Engineer: The target is a DUF6265 domain-containing protein from Bacteroidota, possibly a single domain of it: MKSLFLKIIILNLFTLSFYSCAQSIEKVEFLTGTWKVEGRDTYENWQKDNNTLIGKSYKIKDNKEHISETLSITTTNNIVTYTATVLNQNDGKGIDFILNSEVTKKLSFENLNHDFPKKIQYTKLSNTEVFVEVFGEGDKGFSYKMFKQE

The starting design is an 81-residue minibinder: METISEKQARKIVKKVLGSREALEKLFKINPSLGGLAAPAFEDSEDFDDDVPDDITYNISPEELEEALEKFKKRLKELENQ

Computed backbone of the complex, before any changes:
């Protein structure tokens, strides 16, 4: 009797966790592709690999990519984590930002203990246009658009 | 919240800090302000007025200038120790 009850609980927890991971990655799938920052030769590329998005921020100079930041979005235990790694900051260690699921109509990745940024937000404006907002203390920061490349 | 254009932000940063060297020191002393100010010097030489104006800053010109002046004062204090 106790053994059957425990098996039912374990199965439900497993299926719930798997289902949550799939739904979380669907919310971020629109980021997949290559995006160009308005007015700049600065790009952000995202590639989907199962339940992970792997990204990079880079410039093109002399027909070569110069990567400034590597990015990832991963899901573990119903937590969606955006990780940014800037080579010349934080001794090359990544900084984690947690998706705030209470924010609707945009992605809000937050680390309120970080100096800058504390929030990184992506708003899908269309299939080809994304608005990026970067906030620090007191919601001071900056924003820009990105356009999808073919 | 009041905003300023990239050109306005660059003018204020250029007026108060004067150089990219000062920005690098800003990152060490005040990482939050350094991170906010960093795009104003990206892809530009010091005192260059012909730059893109596509980034919008969520800060008033008065707040930005005040924050940068406080940094300059703090930097001078540290250099005199």

What does the site look like?

Analyst: The binder's strand 2 pairs through its backbone with the target's G141 and S143, while its helix 3 lies against the target's D115, F116 and F142. Around them, the target's R40, K59 and K140 meet acidic binder side chains. All structures and binding effects here are computed, not measured.

Engineer: If the binder carries Y57Q, does its binding get stronger?

Analyst: No, it is predicted to weaken greatly. Y57, in strand 2, rests against the target's F142, and with glutamine there the binder has no reliable placement. A polar amide is probably a poor substitute for a ring on that aromatic surface.

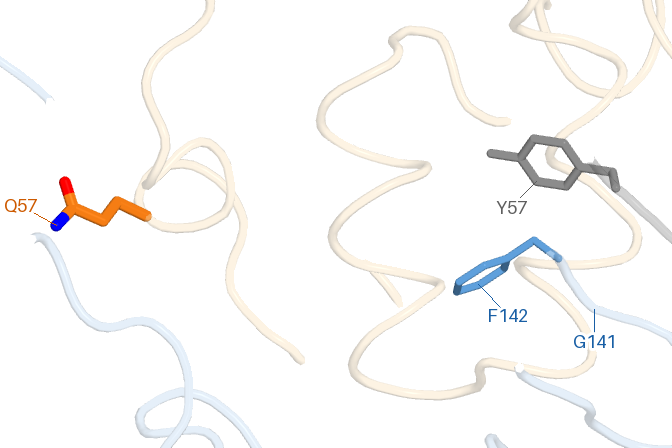
Y57Q overlaid on the earlier pose near the target's G141 and F142, with the old side chain gray, the new one orange and target residues blue. Here and below, any dashes link polar atoms that lie close in one sampled model; only those that persist from model to model count as bonds in the text.

Engineer: What is your verdict on Y57F: a help, a hindrance, or neither?

Analyst: A large help, as modelled. Phenylalanine meets the target's F142 just as tyrosine does, and the binder's D43 loses a salt bridge to the target's K59, so the contacts don't explain the gain. The spot may prefer a ring without a hydroxyl. This mutant becomes the reference, the best design so far, on which further mutations are made.

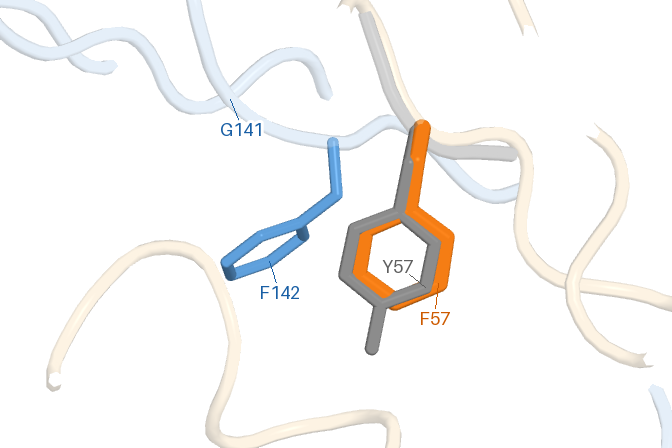
Y57F beside the target's G141 and F142.

Engineer: Where does E6W/L36Q/D54L land relative to the reference?

Analyst: Far below it in the prediction, with no dependable pose. It removes the acid that pairs E6 with the target's R40, and the helix 3 leucine that lies on the target's F116, K140 and G141. Any relief from removing D54's charge near the target's E38 apparently falls short, but the three effects can't be separated.

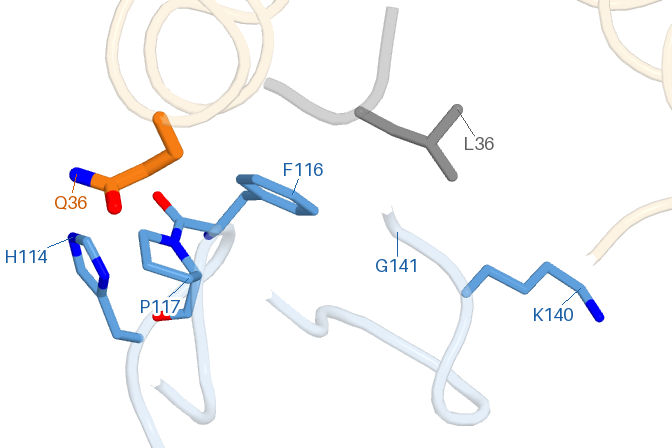
L36Q overlaid on the earlier pose, with the target's F116, K140 and G141.

Engineer: Does D54N/I55V/T56E leave the target bound more firmly?

Analyst: No, less firmly, as computed. In the binder's loop, N54 still touches the target's E38 without the like charge, while the shorter V55 keeps the target's F142 but loses R40. E56 preserves the strand's backbone hydrogen bond to the target's S143. Reduced packing at 55 is one possible cause.

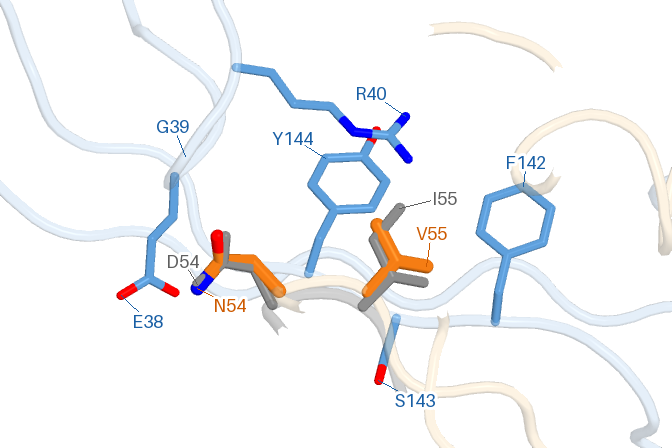
D54N and I55V near the target's E38, R40 and F142.

Engineer: Is N58Y a stronger or a weaker candidate?

Analyst: Much stronger, by prediction. N58, in strand 2, offers only a backbone hydrogen bond to the target's G141. Tyrosine keeps it, lies against the target's E133, F135, K140, G141 and S143, and hydrogen-bonds to E133 and S143. It seems to suit this mixed surface by pairing a broad ring with a polar tip. N58Y joins Y57F in the reference.

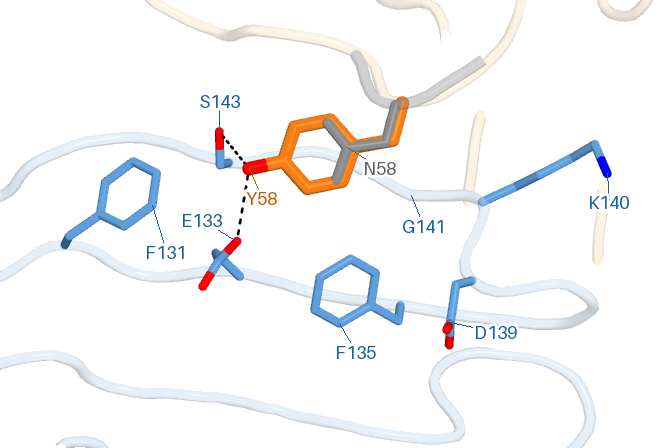
N58Y among the target's E133, F135, G141 and S143.

Engineer: If the binder carries L36F, does it hold the target more tightly?

Analyst: No, modelled binding weakens sharply. Phenylalanine reaches the same target residues as leucine, but the binder's nearby P31 loses its contact with the target's D115, and S32 its hydrogen bond there. The binder's E42 also loses a salt bridge it makes to the target's R40 in the reference. The ring may shift helix 3, at a cost that new contacts elsewhere don't repay.

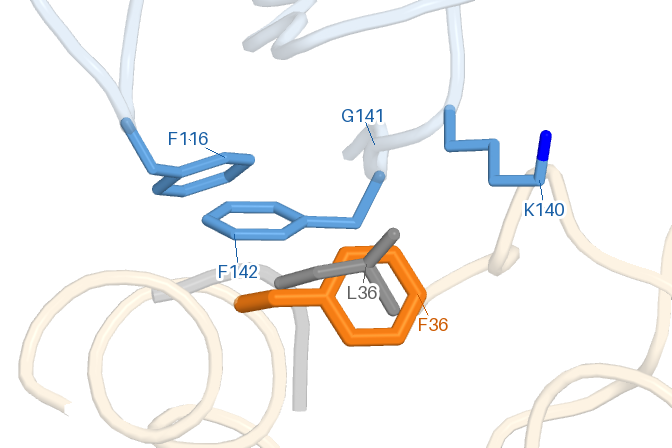
L36F against the target's F116, K140 and G141.

Engineer: Does S32A/A37L/E42A help, hinder, or do neither?

Analyst: It is predicted to help, and all three mutations enter the reference. In helix 3, A32 gives up serine's hydrogen bond to the target's D115 backbone, and position 37 has no lasting target contact either way. In the loop, A42 loses the salt bridge to the target's R40. Meanwhile the binder's D43, P52 and E63 gain contacts with the target's K59, R40 and K140, respectively. The benefit may be indirect, and no single mutation can claim it.

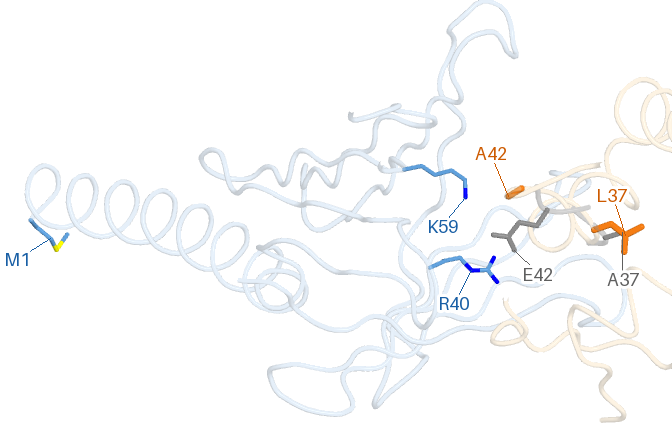
E42A and A37L, with the target's R40 and K59.

Engineer: Where does L36M stand against this reference?

Analyst: On par, as computed. Methionine keeps leucine's contacts with the target's F116 and G141 and adds K140. A flexible, nonpolar chain appears to do the same job.

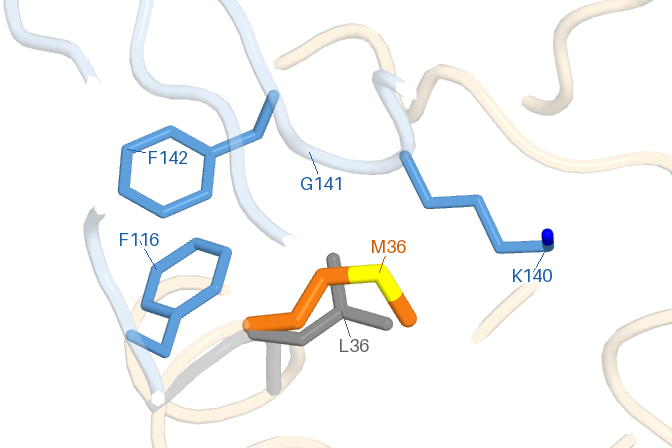
L36M beside the target's F116, K140 and G141.

Engineer: I'm curious whether Y58E leaves the target more firmly bound.

Analyst: No, far less firmly in the prediction, and no trustworthy pose emerges. Glutamate lacks the ring that covers the target's F135, and it would probably bring a negative charge near the target's E133, tyrosine's hydrogen-bond partner.

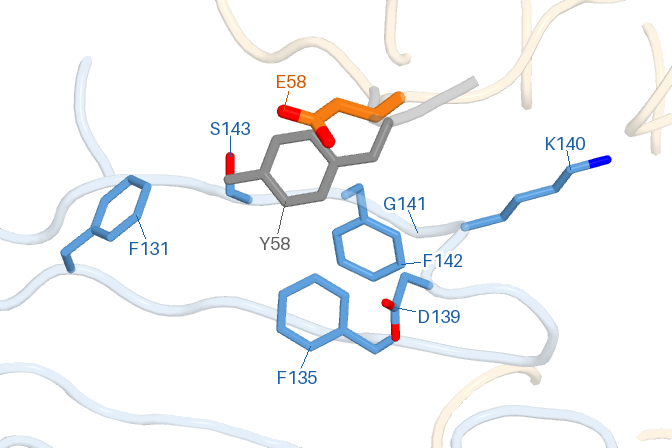
Y58E with the target's F135, G141 and S143.

Engineer: With S32A/A37L/E42A in place, is L36F a stronger or a weaker candidate?

Analyst: Neither; its predicted binding is about equivalent. F36 keeps the target's F116 and G141 and adds K140. The same mutation is very costly in the earlier background, so tolerance depends on the surroundings, perhaps because the binder now has no S32 hydrogen bond to lose. Leucine stays.

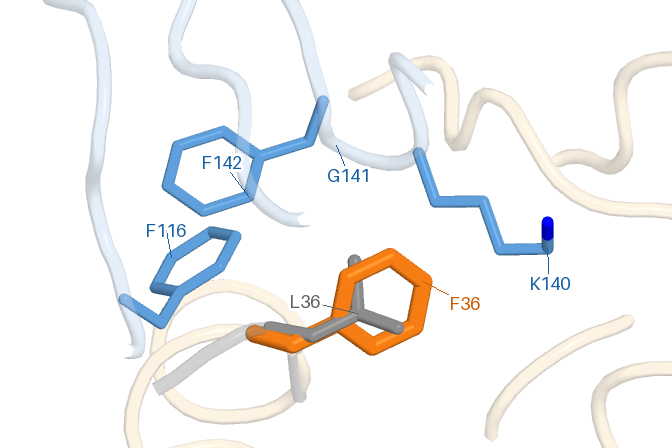
L36F in this background, near the target's F116, K140 and G141.

Engineer: Would L36G/D54R/Y58N strengthen binding?

Analyst: No, it is expected to weaken it severely, leaving the binder's placement uncertain. Glycine removes the side chain that meets the target's F116, and asparagine removes the ring on the target's F135. Arginine at 54 could in principle complement the target's E38, but there is no reliable structure to show that.

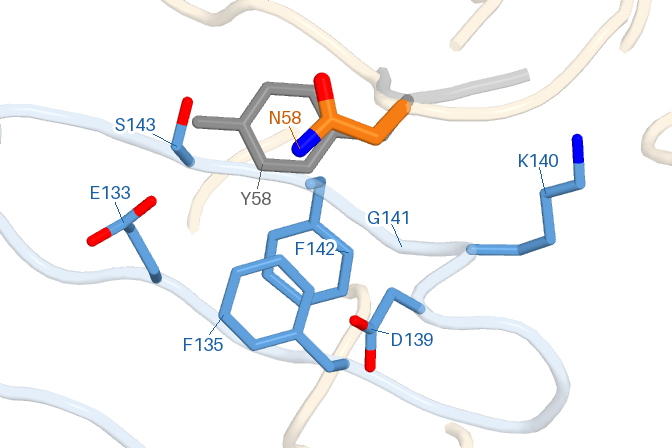
Y58N near the target's E133, F135 and S143.

Engineer: And your verdict on I55S?

Analyst: A hindrance, by prediction. The loop isoleucine nestles against the target's R40 and F142, whereas serine only grazes R40, S143 and Y144. The binder's P52 also loses touch with R40. Nonpolar bulk seems useful here, since both a phenyl ring and an arginine's carbon stem can pack against it.

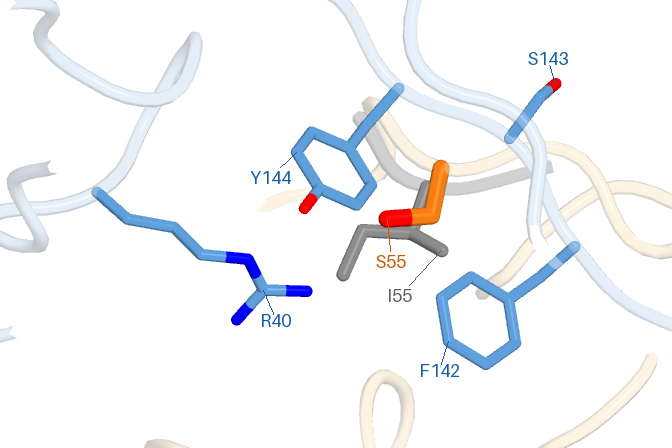
I55S with the target's R40, F142, S143 and Y144.

Engineer: Where does P39I/D43H/Y58S land?

Analyst: Below the reference, as modelled. I39, in helix 3, keeps proline's contact with the target's F142 and adds Y144, but H43 loses the loop's salt bridge to the target's K59. S58 retains only the backbone bond to the target's G141. Either loss could outweigh the added packing.

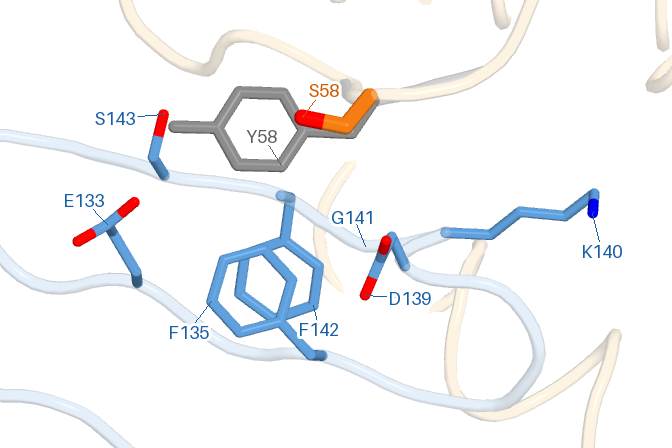
Y58S near the target's E133, F135 and G141.

Engineer: Is the target held more firmly with E6W/L36D/A42K?

Analyst: No, predicted binding is far weaker. W6, in helix 1, merely brushes the target's R40 where glutamate forms a salt bridge. D36 leaves the target's F116 and G141, and K42 finds no steady partner. The binder's P39 also comes off the target's F142. A charge at the nonpolar 36 contact is a plausible cause, though it isn't isolated.

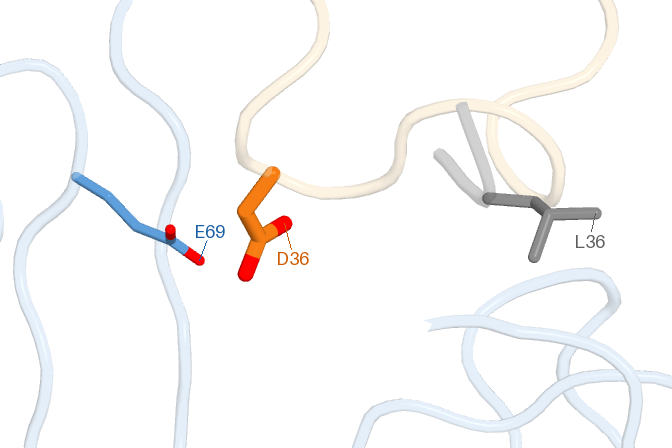
L36D with the old binder overlaid on the new pose, and the target's E69.

Engineer: Does E63D make a stronger or a weaker candidate?

Analyst: Neither; the two come out about equal in the prediction. The shorter acid in helix 4 still touches the target's K140 but loses the salt bridge, which suggests that this bridge contributes little. The reference keeps E63.

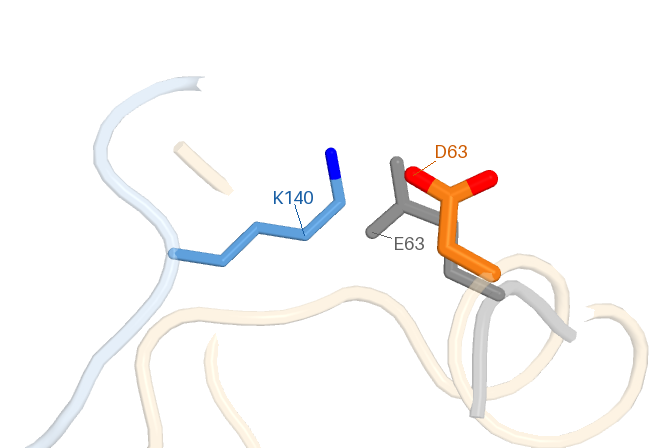
E63D beside the target's K140.

Engineer: If the binder carries D43N/I55L/Y58G, does binding improve?

Analyst: No, it is computed to fall steeply. N43 trades the salt bridge to the target's K59 for a hydrogen bond, and L55 keeps the target's R40 but swaps F142 for Y144. G58 maintains the backbone bond to the target's G141 and nothing else. Strand pairing apparently can't make up for the lost side-chain contacts.

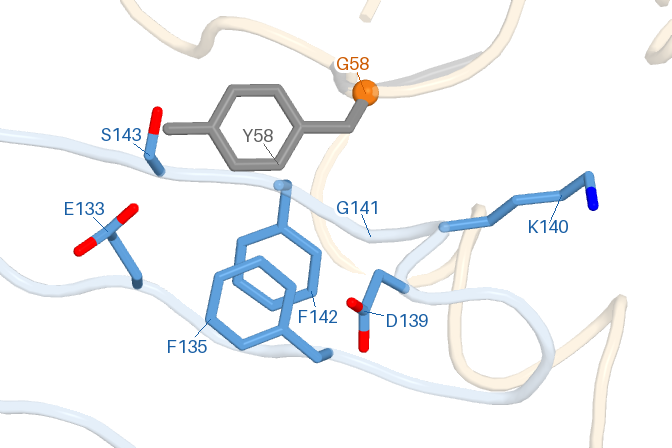
Y58G near the target's E133, F135 and G141.

Engineer: Is P39F/P52D/Y58R a help or a hindrance?

Analyst: A large hindrance, as predicted. F39 adds the target's Y144 to its F142 contact, while D52 loses proline's contact with the target's R40. R58 forms a salt bridge with the target's E133 and still meets F135, but no longer engages S143. Complementary charge may not replace tyrosine's fit, although the other mutations could share the blame.

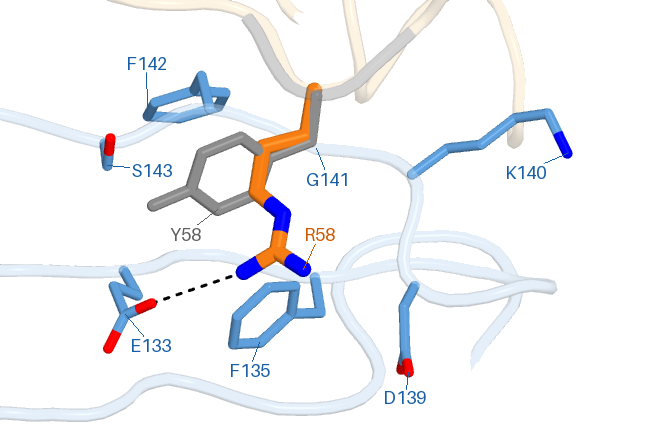
Y58R with the target's E133, F135 and S143.

Engineer: Where does L36Y sit relative to the reference?

Analyst: Below it in predicted binding. Tyrosine keeps the target's F116 and G141, adds G136 and K140, and hydrogen-bonds to the backbone of E137, so the contacts don't account for the drop. Since phenylalanine is tolerated in this background, the hydroxyl may cost more to accommodate than its bond returns.

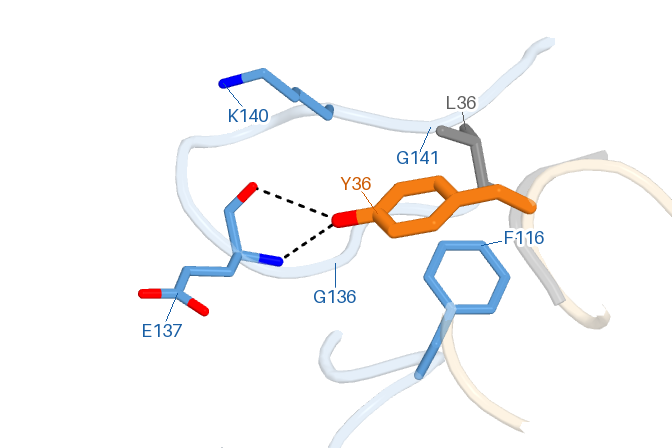
L36Y among the target's F116, G136, E137 and K140.

Engineer: Does I55W/Y58H/E63Y leave the target bound more firmly?

Analyst: No, much less firmly, as modelled. W55 keeps the target's R40 and F142, spreads onto V37 and Y144, and bonds to the backbone of E38. H58 retains the target's F135 and S143 but loses the hydrogen bond to E133, and Y63 touches the target's K140 without a salt bridge. The missing E133 bond or tryptophan's bulk may matter, but the contacts don't settle it.

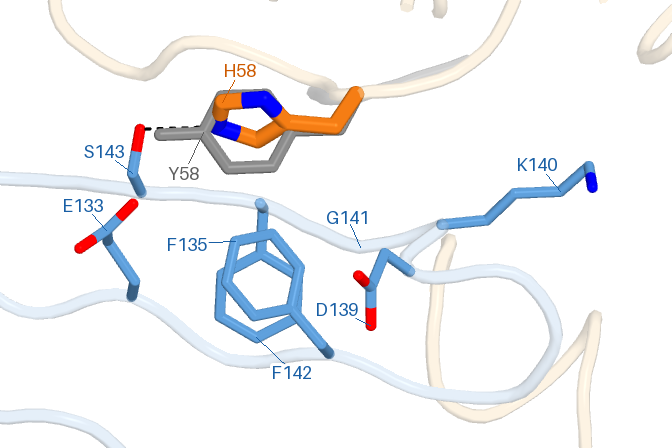
Y58H near the target's E133, F135, F142 and S143.

Engineer: Which design is best overall?

Analyst: The one carrying S32A/A37L/E42A/Y57F/N58Y, predicted to bind far better than the start, with a confidently modelled interface: METISEKQARKIVKKVLGSREALEKLFKINPALGGLLAPAFADSEDFDDDVPDDITFYISPEELEEALEKFKKRLKELENQ

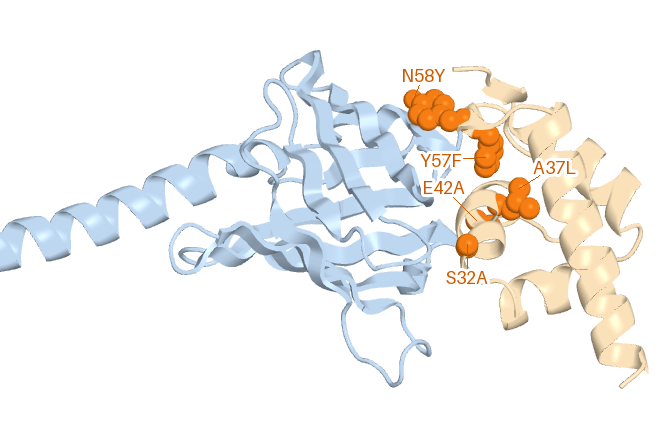
The whole final complex, with the target pale blue, the binder pale orange and side chains that differ from the start as orange spheres.

Engineer: So what does this target want from a binder?

Analyst: The predictions favor a strand paired with the target's G141 and S143 that carries two rings: phenylalanine at 57 against the target's F142, and tyrosine at 58, covering the target's F135 and hydrogen-bonding to E133 and S143. Each brings a large predicted gain as a single mutation. Beside them, the favored side chains are nonpolar: isoleucine at 55 against the target's R40 and F142, and leucine or methionine at 36 against the target's F116. Acids at 6, 43 and 63 face the target's positive charges, though the salt bridge at 63 appears dispensable.

The predictions disfavor glutamine at 57, glutamate at 58, serine at 55 and tyrosine at 36, while phenylalanine at 36 is neutral at best. Every mutant that replaces Y58, or puts a polar residue or glycine at 36, fares worse, although most carry other mutations too. Touching more of the target is not enough; the fit of these few side chains seems to matter more.